Side-chain swaps in an antibody Fv against a DUF3889 protein

The target was a DUF3889 domain-containing protein from Bacillota, possibly just one domain of it: MLHMFNDVITFPPMKQGRTLVKTYNTYPNAIKQVSASLAGIDYGFSEEQGMFFRSETEVSSTVLTPYQFQISVTFGFRSRQFDKPTDAHIKYNVIAEFR

The starting Fv, with its heavy chain (HC) and light chain (LC) each numbered sequentially: VH: QVQLVQSGAEVKKTGSSVKVSCKASGYDFDDHAIHWVRQAPGQALEWMGHFDLVEDKTKYNDKFKGRVTLTVDRSMSTAYMELSSLRSEDTAMYYCKTHILRDAYWGQGTMVTVSS VL: DIVMTQSPDSLAVSLGERATINCKSSQSLYDKNNLFTKLTWYQQKPGQPPKLLIYWVSRRASGVPDRFSGSGSGTDFTLTISSLQAEDVAVYYCQNYHDYTVTFGQGTKVEIK

Every structure and every effect on binding described here was predicted by computation, and none was measured.

1. We began with LC Y97->M, in CDR-L3, and the modelled interaction got stronger. The starting Fv could not be placed on the target with any confidence, whereas this candidate settled with LC M97 against Y27 and P28 in a target loop. Methionine is nonpolar and flexible, so it may have fitted those rings more easily than a rigid tyrosine could. This became the current lead.

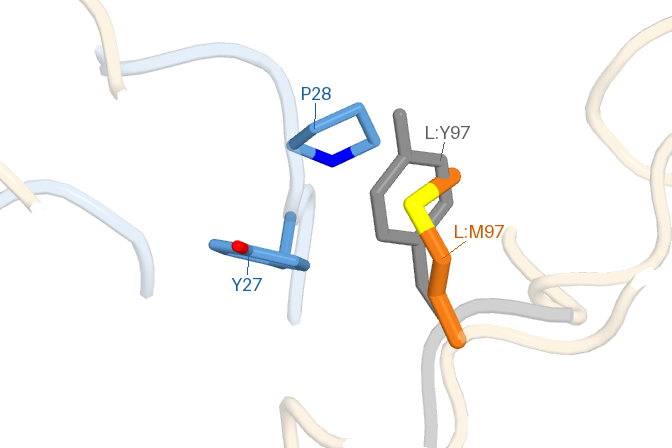
LC Y97->M beside target Y27 and P28, with the old side chain in gray, the new one in orange and target residues in blue. The close-ups each come from a single predicted structure, whose polar contacts are dashed; the text follows the consensus of the predictions, so the two can differ.

2. The next candidate, LC L35->I/LC F36->L in CDR-L1, was computed to be unfavorable. In the current lead, LC L35 touched target F5, while LC F36 lay against target H3, F5, Y24, N25 and T26. After the swaps there was no reliable pose to inspect. Both new side chains were still hydrophobic, which suggested that shape mattered here too, although we could not separate their effects. Neither was kept.

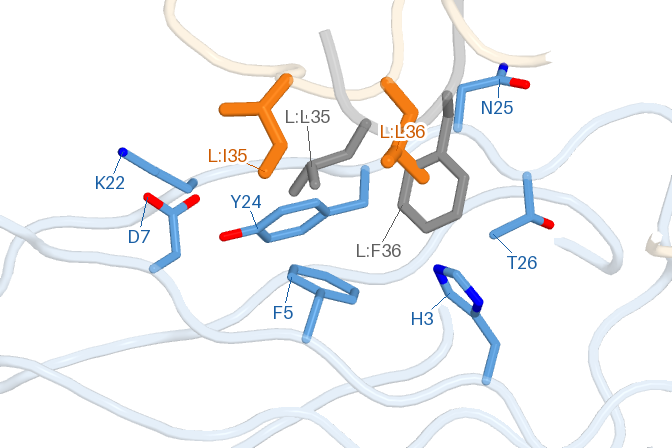
LC L35->I/LC F36->L, with target H3, F5, Y24, N25 and T26 among the residues drawn.

3. HC I100->Q/LC N33->D was expected to enhance affinity. HC position 100, in CDR-H3, only grazed target N29 before and after. The visible change was in CDR-L1, where LC N33 had hydrogen-bonded to target D7, and LC D33 instead rested on target Y24 and hydrogen-bonded to the backbone of N25. An aspartate would tend to avoid the like charge of D7, which might explain the move. The gain belonged to the pair, however, and both swaps went into the current lead.

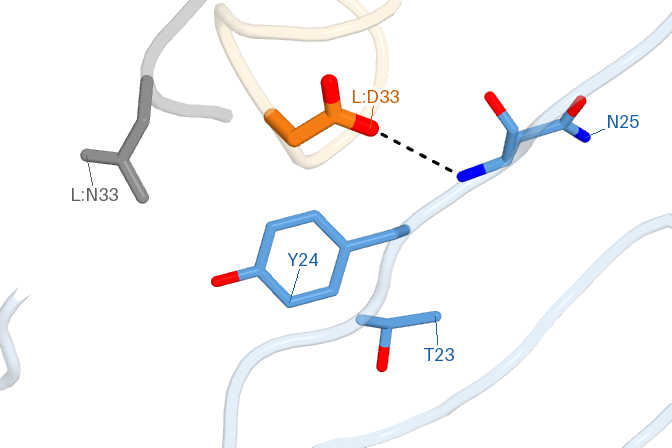
LC N33->D near target T23, Y24 and N25, with the old binder laid onto the new pose.

4. With LC L35->D/LC F36->L, the modelled interaction got much weaker. LC L35 had packed against target F5 and D7, but the aspartate merely brushed target T23 and N25. LC F36 had reached target H3, F5, Y24, N25, T26 and F69, and of these the leucine retained only Y24. New hydrogen bonds from HC H50 to target Y27 and LC K38 to target N25 did not compensate. Together, the swaps had probably stripped the nonpolar cover from target F5, and both were dropped.

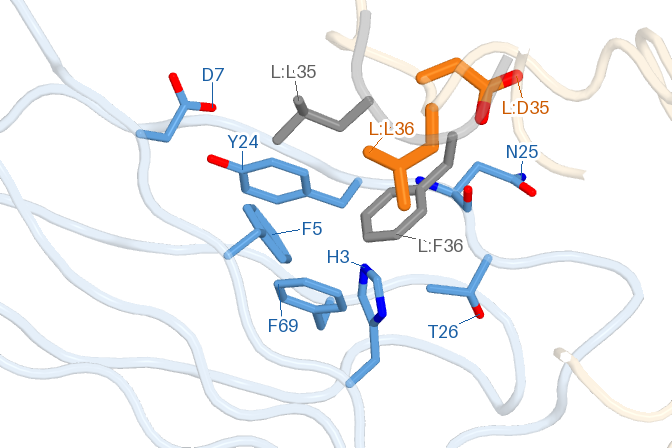
LC L35->D/LC F36->L amid target H3, F5, D7, Y24, N25, T26 and F69.

5. On its own, LC F36->N was computed to be unfavorable. Where the phenyl ring had spanned a largely aromatic patch, the small polar amide just skimmed target H3. Some contacts appeared elsewhere, such as HC R102 with target M1, but HC H35, HC H99 and LC K38 lost interactions with target Y27, P28 and N25, respectively. The ring seemed to help seat the wider interface, and the current lead kept it.

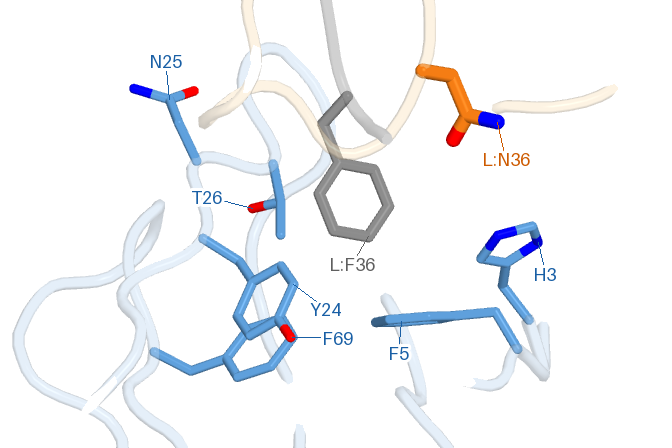
LC F36->N facing target H3, F5, Y24, N25, T26 and F69.

6. LC F36->G was expected to reduce affinity. With no side chain, this position made no lasting contact with the target. As in the asparagine candidate, LC D33 gained a backbone-to-backbone hydrogen bond with target N25, while LC K38 lost its bond to that residue's backbone. The shared problem was therefore probably the missing ring, more than anything peculiar to asparagine. The swap was discarded.

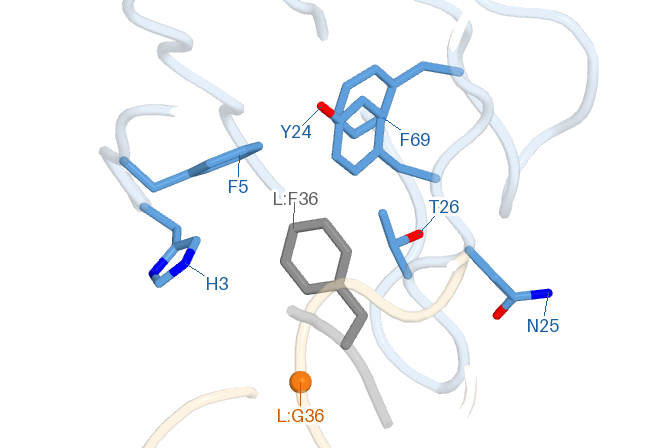
LC F36->G shown with target H3, F5, Y24, N25, T26 and F69.

7. The modelled interaction weakened with LC L35->P. The proline touched target Y24 instead of F5 and D7, and the neighboring LC F36 came away from target N25 and F69. LC N34 picked up contacts with target N25, but these were not enough. Proline has a short reach and restricts the backbone, so it may have both uncovered target F5 and reshaped CDR-L1. Leucine stayed.

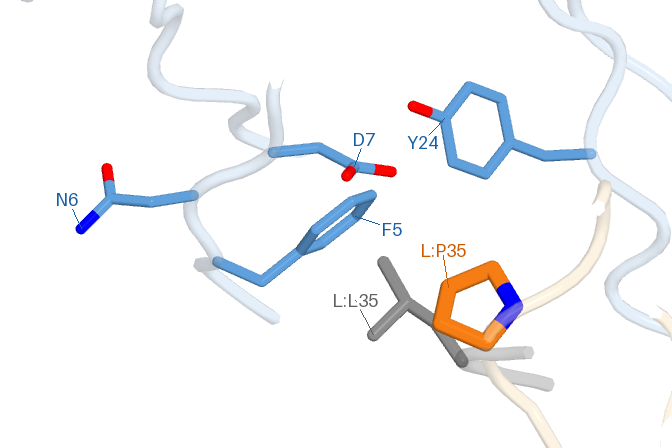
LC L35->P near target F5, N6, D7 and Y24.

8. HC D52->M/LC D33->M was computed to be strongly unfavorable. HC D52, in CDR-H2, had packed against target Y67 and hydrogen-bonded to it, whereas the methionine turned to target Y27. LC M33 lay against target D7, giving up the contact with Y24 and the hydrogen bond to the N25 backbone. Methionine is a poor substitute for a carboxylate as a hydrogen-bond acceptor, which offered a plausible reason at either site. We could not divide the loss between them, and both aspartates remained.

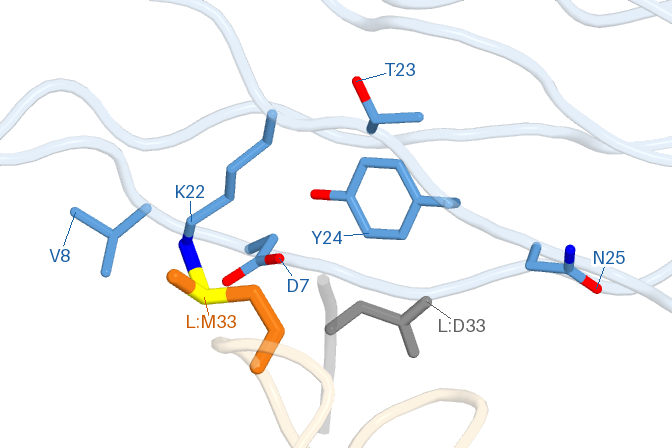
LC D33->M, with target D7, Y24 and N25 among the surrounding residues.

9. HC A33->V, in CDR-H1, was expected to enhance affinity. The alanine had made no stable contact, while the valine reached target Y27. The hydrogen bond to that tyrosine passed from HC H35 to HC H50, HC Q100 met target M1, and LC K38 added a hydrogen bond to target N25. LC F36 lost target F69, and LC W56 lost target T26. A modest increase in nonpolar bulk had apparently filled a gap beside the tyrosine, and this candidate became the current lead.

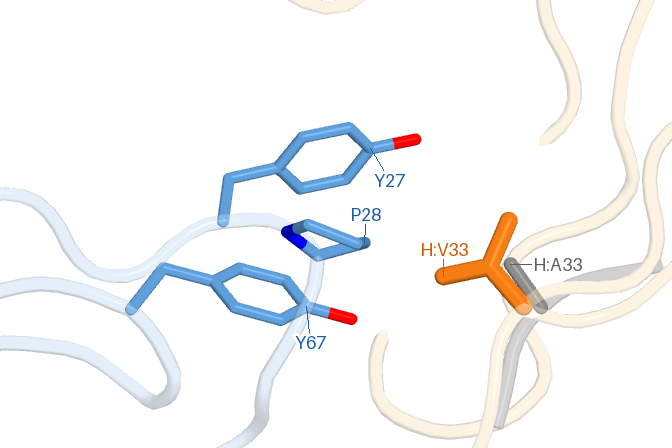
HC A33->V alongside target Y27, P28 and Y67.

10. Going back with LC M97->Y made the modelled interaction weaker. The tyrosine touched target Y27 and P28, just as methionine had, so its own partners did not explain the result. Around it, though, HC V33 lost target Y27 and HC Q100 lost target M1, while other contacts formed, including HC H50 packing with target Y27. The bulkier ring may have crowded the site. Methionine was retained.

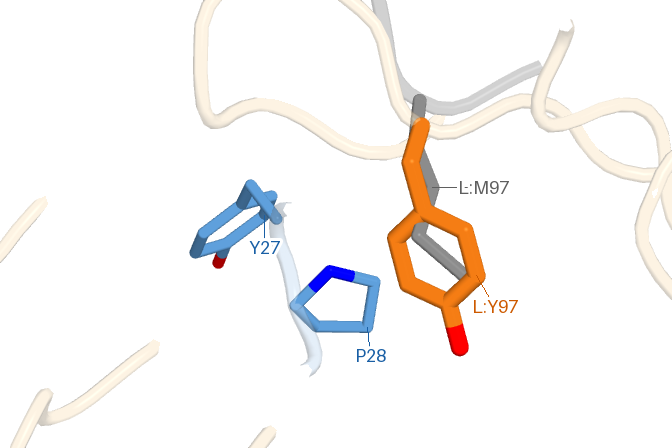
LC M97->Y against target Y27 and P28.

11. HC D31->W, in CDR-H1, was computed to be roughly neutral. The aspartate had packed against target R99 and formed a salt bridge with it, and the tryptophan preserved only the packing. HC E55 also left target P66, while LC D33 and LC F36 regained target Y24 and F69, respectively. An indole can lie favorably against arginine, so one interaction may have replaced another, or the salt bridge may have contributed little. The current lead was unchanged.

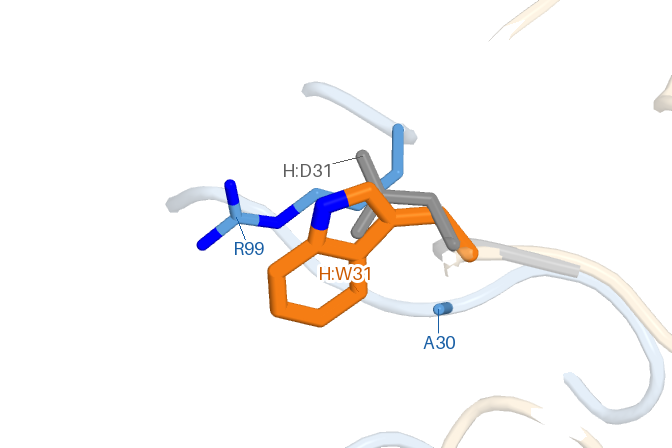
HC D31->W next to target A30 and R99.

12. LC K38->Q, in CDR-L1, was expected to reduce affinity. The lysine had packed against target N25 and Y27 and hydrogen-bonded to both the side chain and backbone of N25. Glutamine managed only a bond to the target Y27 backbone, and LC Y100 also lost its hydrogen bond to target N25. Lysine's length and charged amino group probably suited the oxygen atoms of that asparagine better than a shorter, neutral amide did. We kept the lysine.

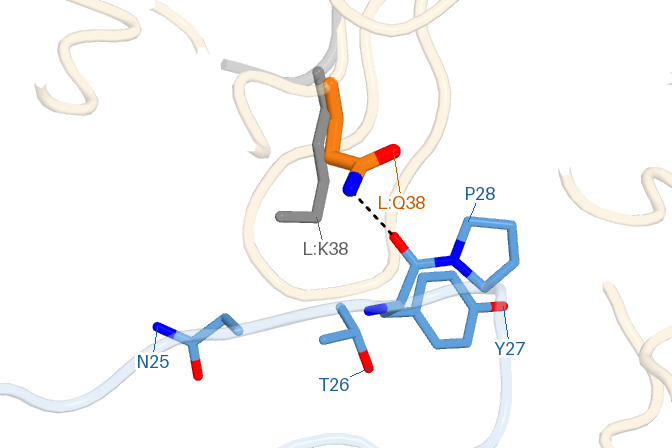
LC K38->Q along target N25, T26, Y27 and P28.

13. After LC K32->E, also in CDR-L1, the modelled interaction was about as strong as before. Both residues hydrogen-bonded to the backbone of target T23, while the packing shifted from target Y24 to K22 and T23. Next door, LC D33 regained target Y24 and its bond to the N25 backbone. Since the bond to T23 survived a charge reversal, this position apparently depended little on charge. The swap was not carried forward.

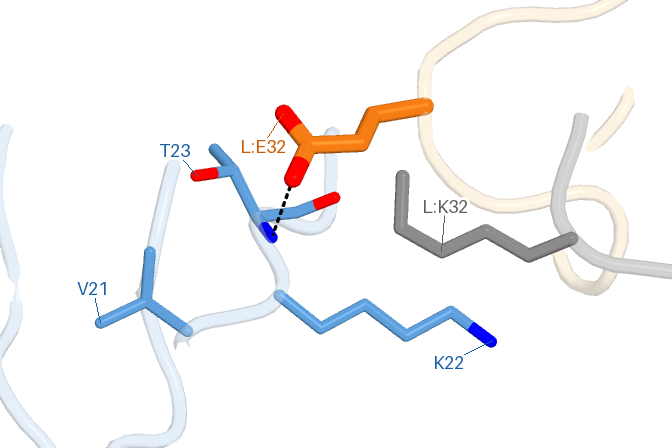
LC K32->E near target V21, K22 and T23, with the old binder laid onto the new pose.

14. LC R59->K, in CDR-L2, was expected to leave affinity essentially unchanged. The arginine had rested on target H3, whereas the lysine found no consistent partner. That contact was presumably a minor one, perhaps because LC W56 also lay against the same histidine. The current lead stood.

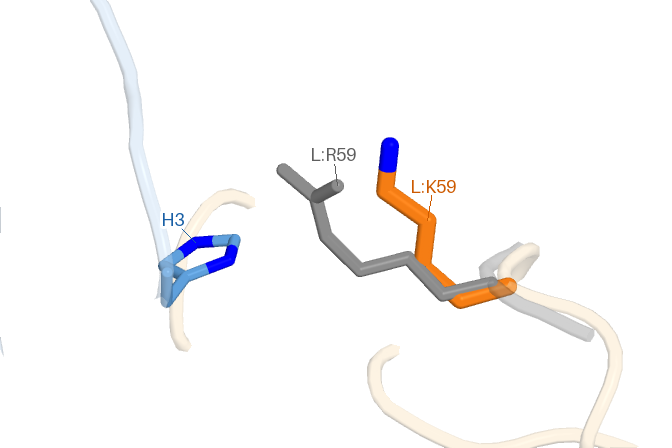
LC R59->K beside target H3.

15. HC H99->E/LC M97->Y was computed to be markedly unfavorable. HC position 99, in CDR-H3, still touched target P28, and LC position 97 still touched target Y27 and P28. Elsewhere, HC L101 lost its packing with target N29, and LC Y100 lost its hydrogen bond to target N25. The tyrosine swap alone had cost less in candidate 10, which suggested an added penalty from the glutamate, perhaps from placing a charge against the nonpolar proline ring. Neither swap was kept.

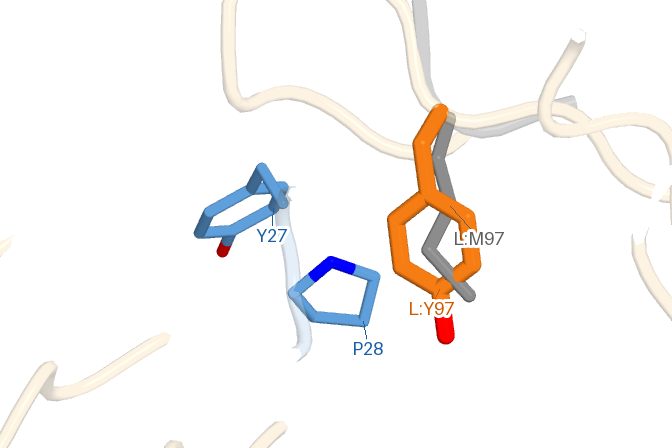
LC M97->Y shown with target Y27 and P28.

The best design overall was candidate 9, which carried HC A33->V/HC I100->Q/LC N33->D/LC Y97->M. Its modelled interaction was much stronger than that of the starting Fv, though the predicted interface was only moderately confident.

Its sequence was: VH: QVQLVQSGAEVKKTGSSVKVSCKASGYDFDDHVIHWVRQAPGQALEWMGHFDLVEDKTKYNDKFKGRVTLTVDRSMSTAYMELSSLRSEDTAMYYCKTHQLRDAYWGQGTMVTVSS VL: DIVMTQSPDSLAVSLGERATINCKSSQSLYDKDNLFTKLTWYQQKPGQPPKLLIYWVSRRASGVPDRFSGSGSGTDFTLTISSLQAEDVAVYYCQNMHDYTVTFGQGTKVEIK

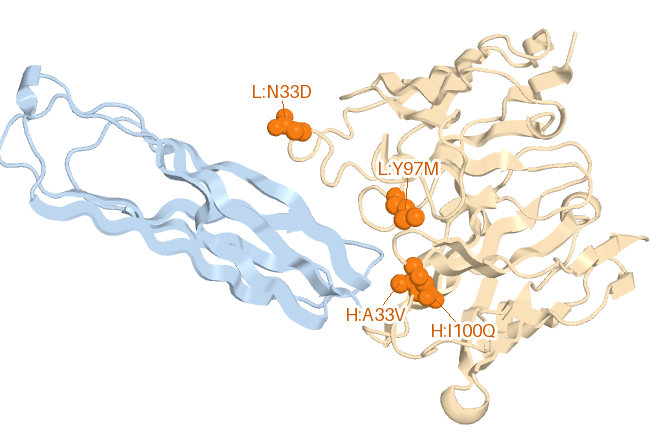
The whole final complex, with the target in pale blue, the binder in pale orange and side chains that differ from the start as orange spheres.

So what did this target want? The predictions favored close nonpolar packing around target Y27 and P28, with valine at HC 33 and flexible methionine at LC 97. On the neighboring patch of target F5, Y24 and T26, they favored the aromatic ring of LC F36, with leucine beside it at LC 35. Between these sites, target N25 was best served by the long hydrogen-bond donor LC K38, supported by LC Y100.

Other positions rested on less direct evidence. HC D52 held target Y67 by a hydrogen bond, but was only changed as part of a pair, and HC Q100 and LC D33 were only introduced together. HC L101 covered target M1, N29 and F98 and was never varied. HC 31, LC 32 and LC 59 each tolerated the one alternative tried.

The predictions argued against shrinking LC F36, putting proline or probably aspartate at LC 35, using glutamine at LC 38, or restoring tyrosine at LC 97. They also disfavored exchanging HC D52 and LC D33 together for methionine and, more tentatively, bringing an acid up to target P28 from HC 99.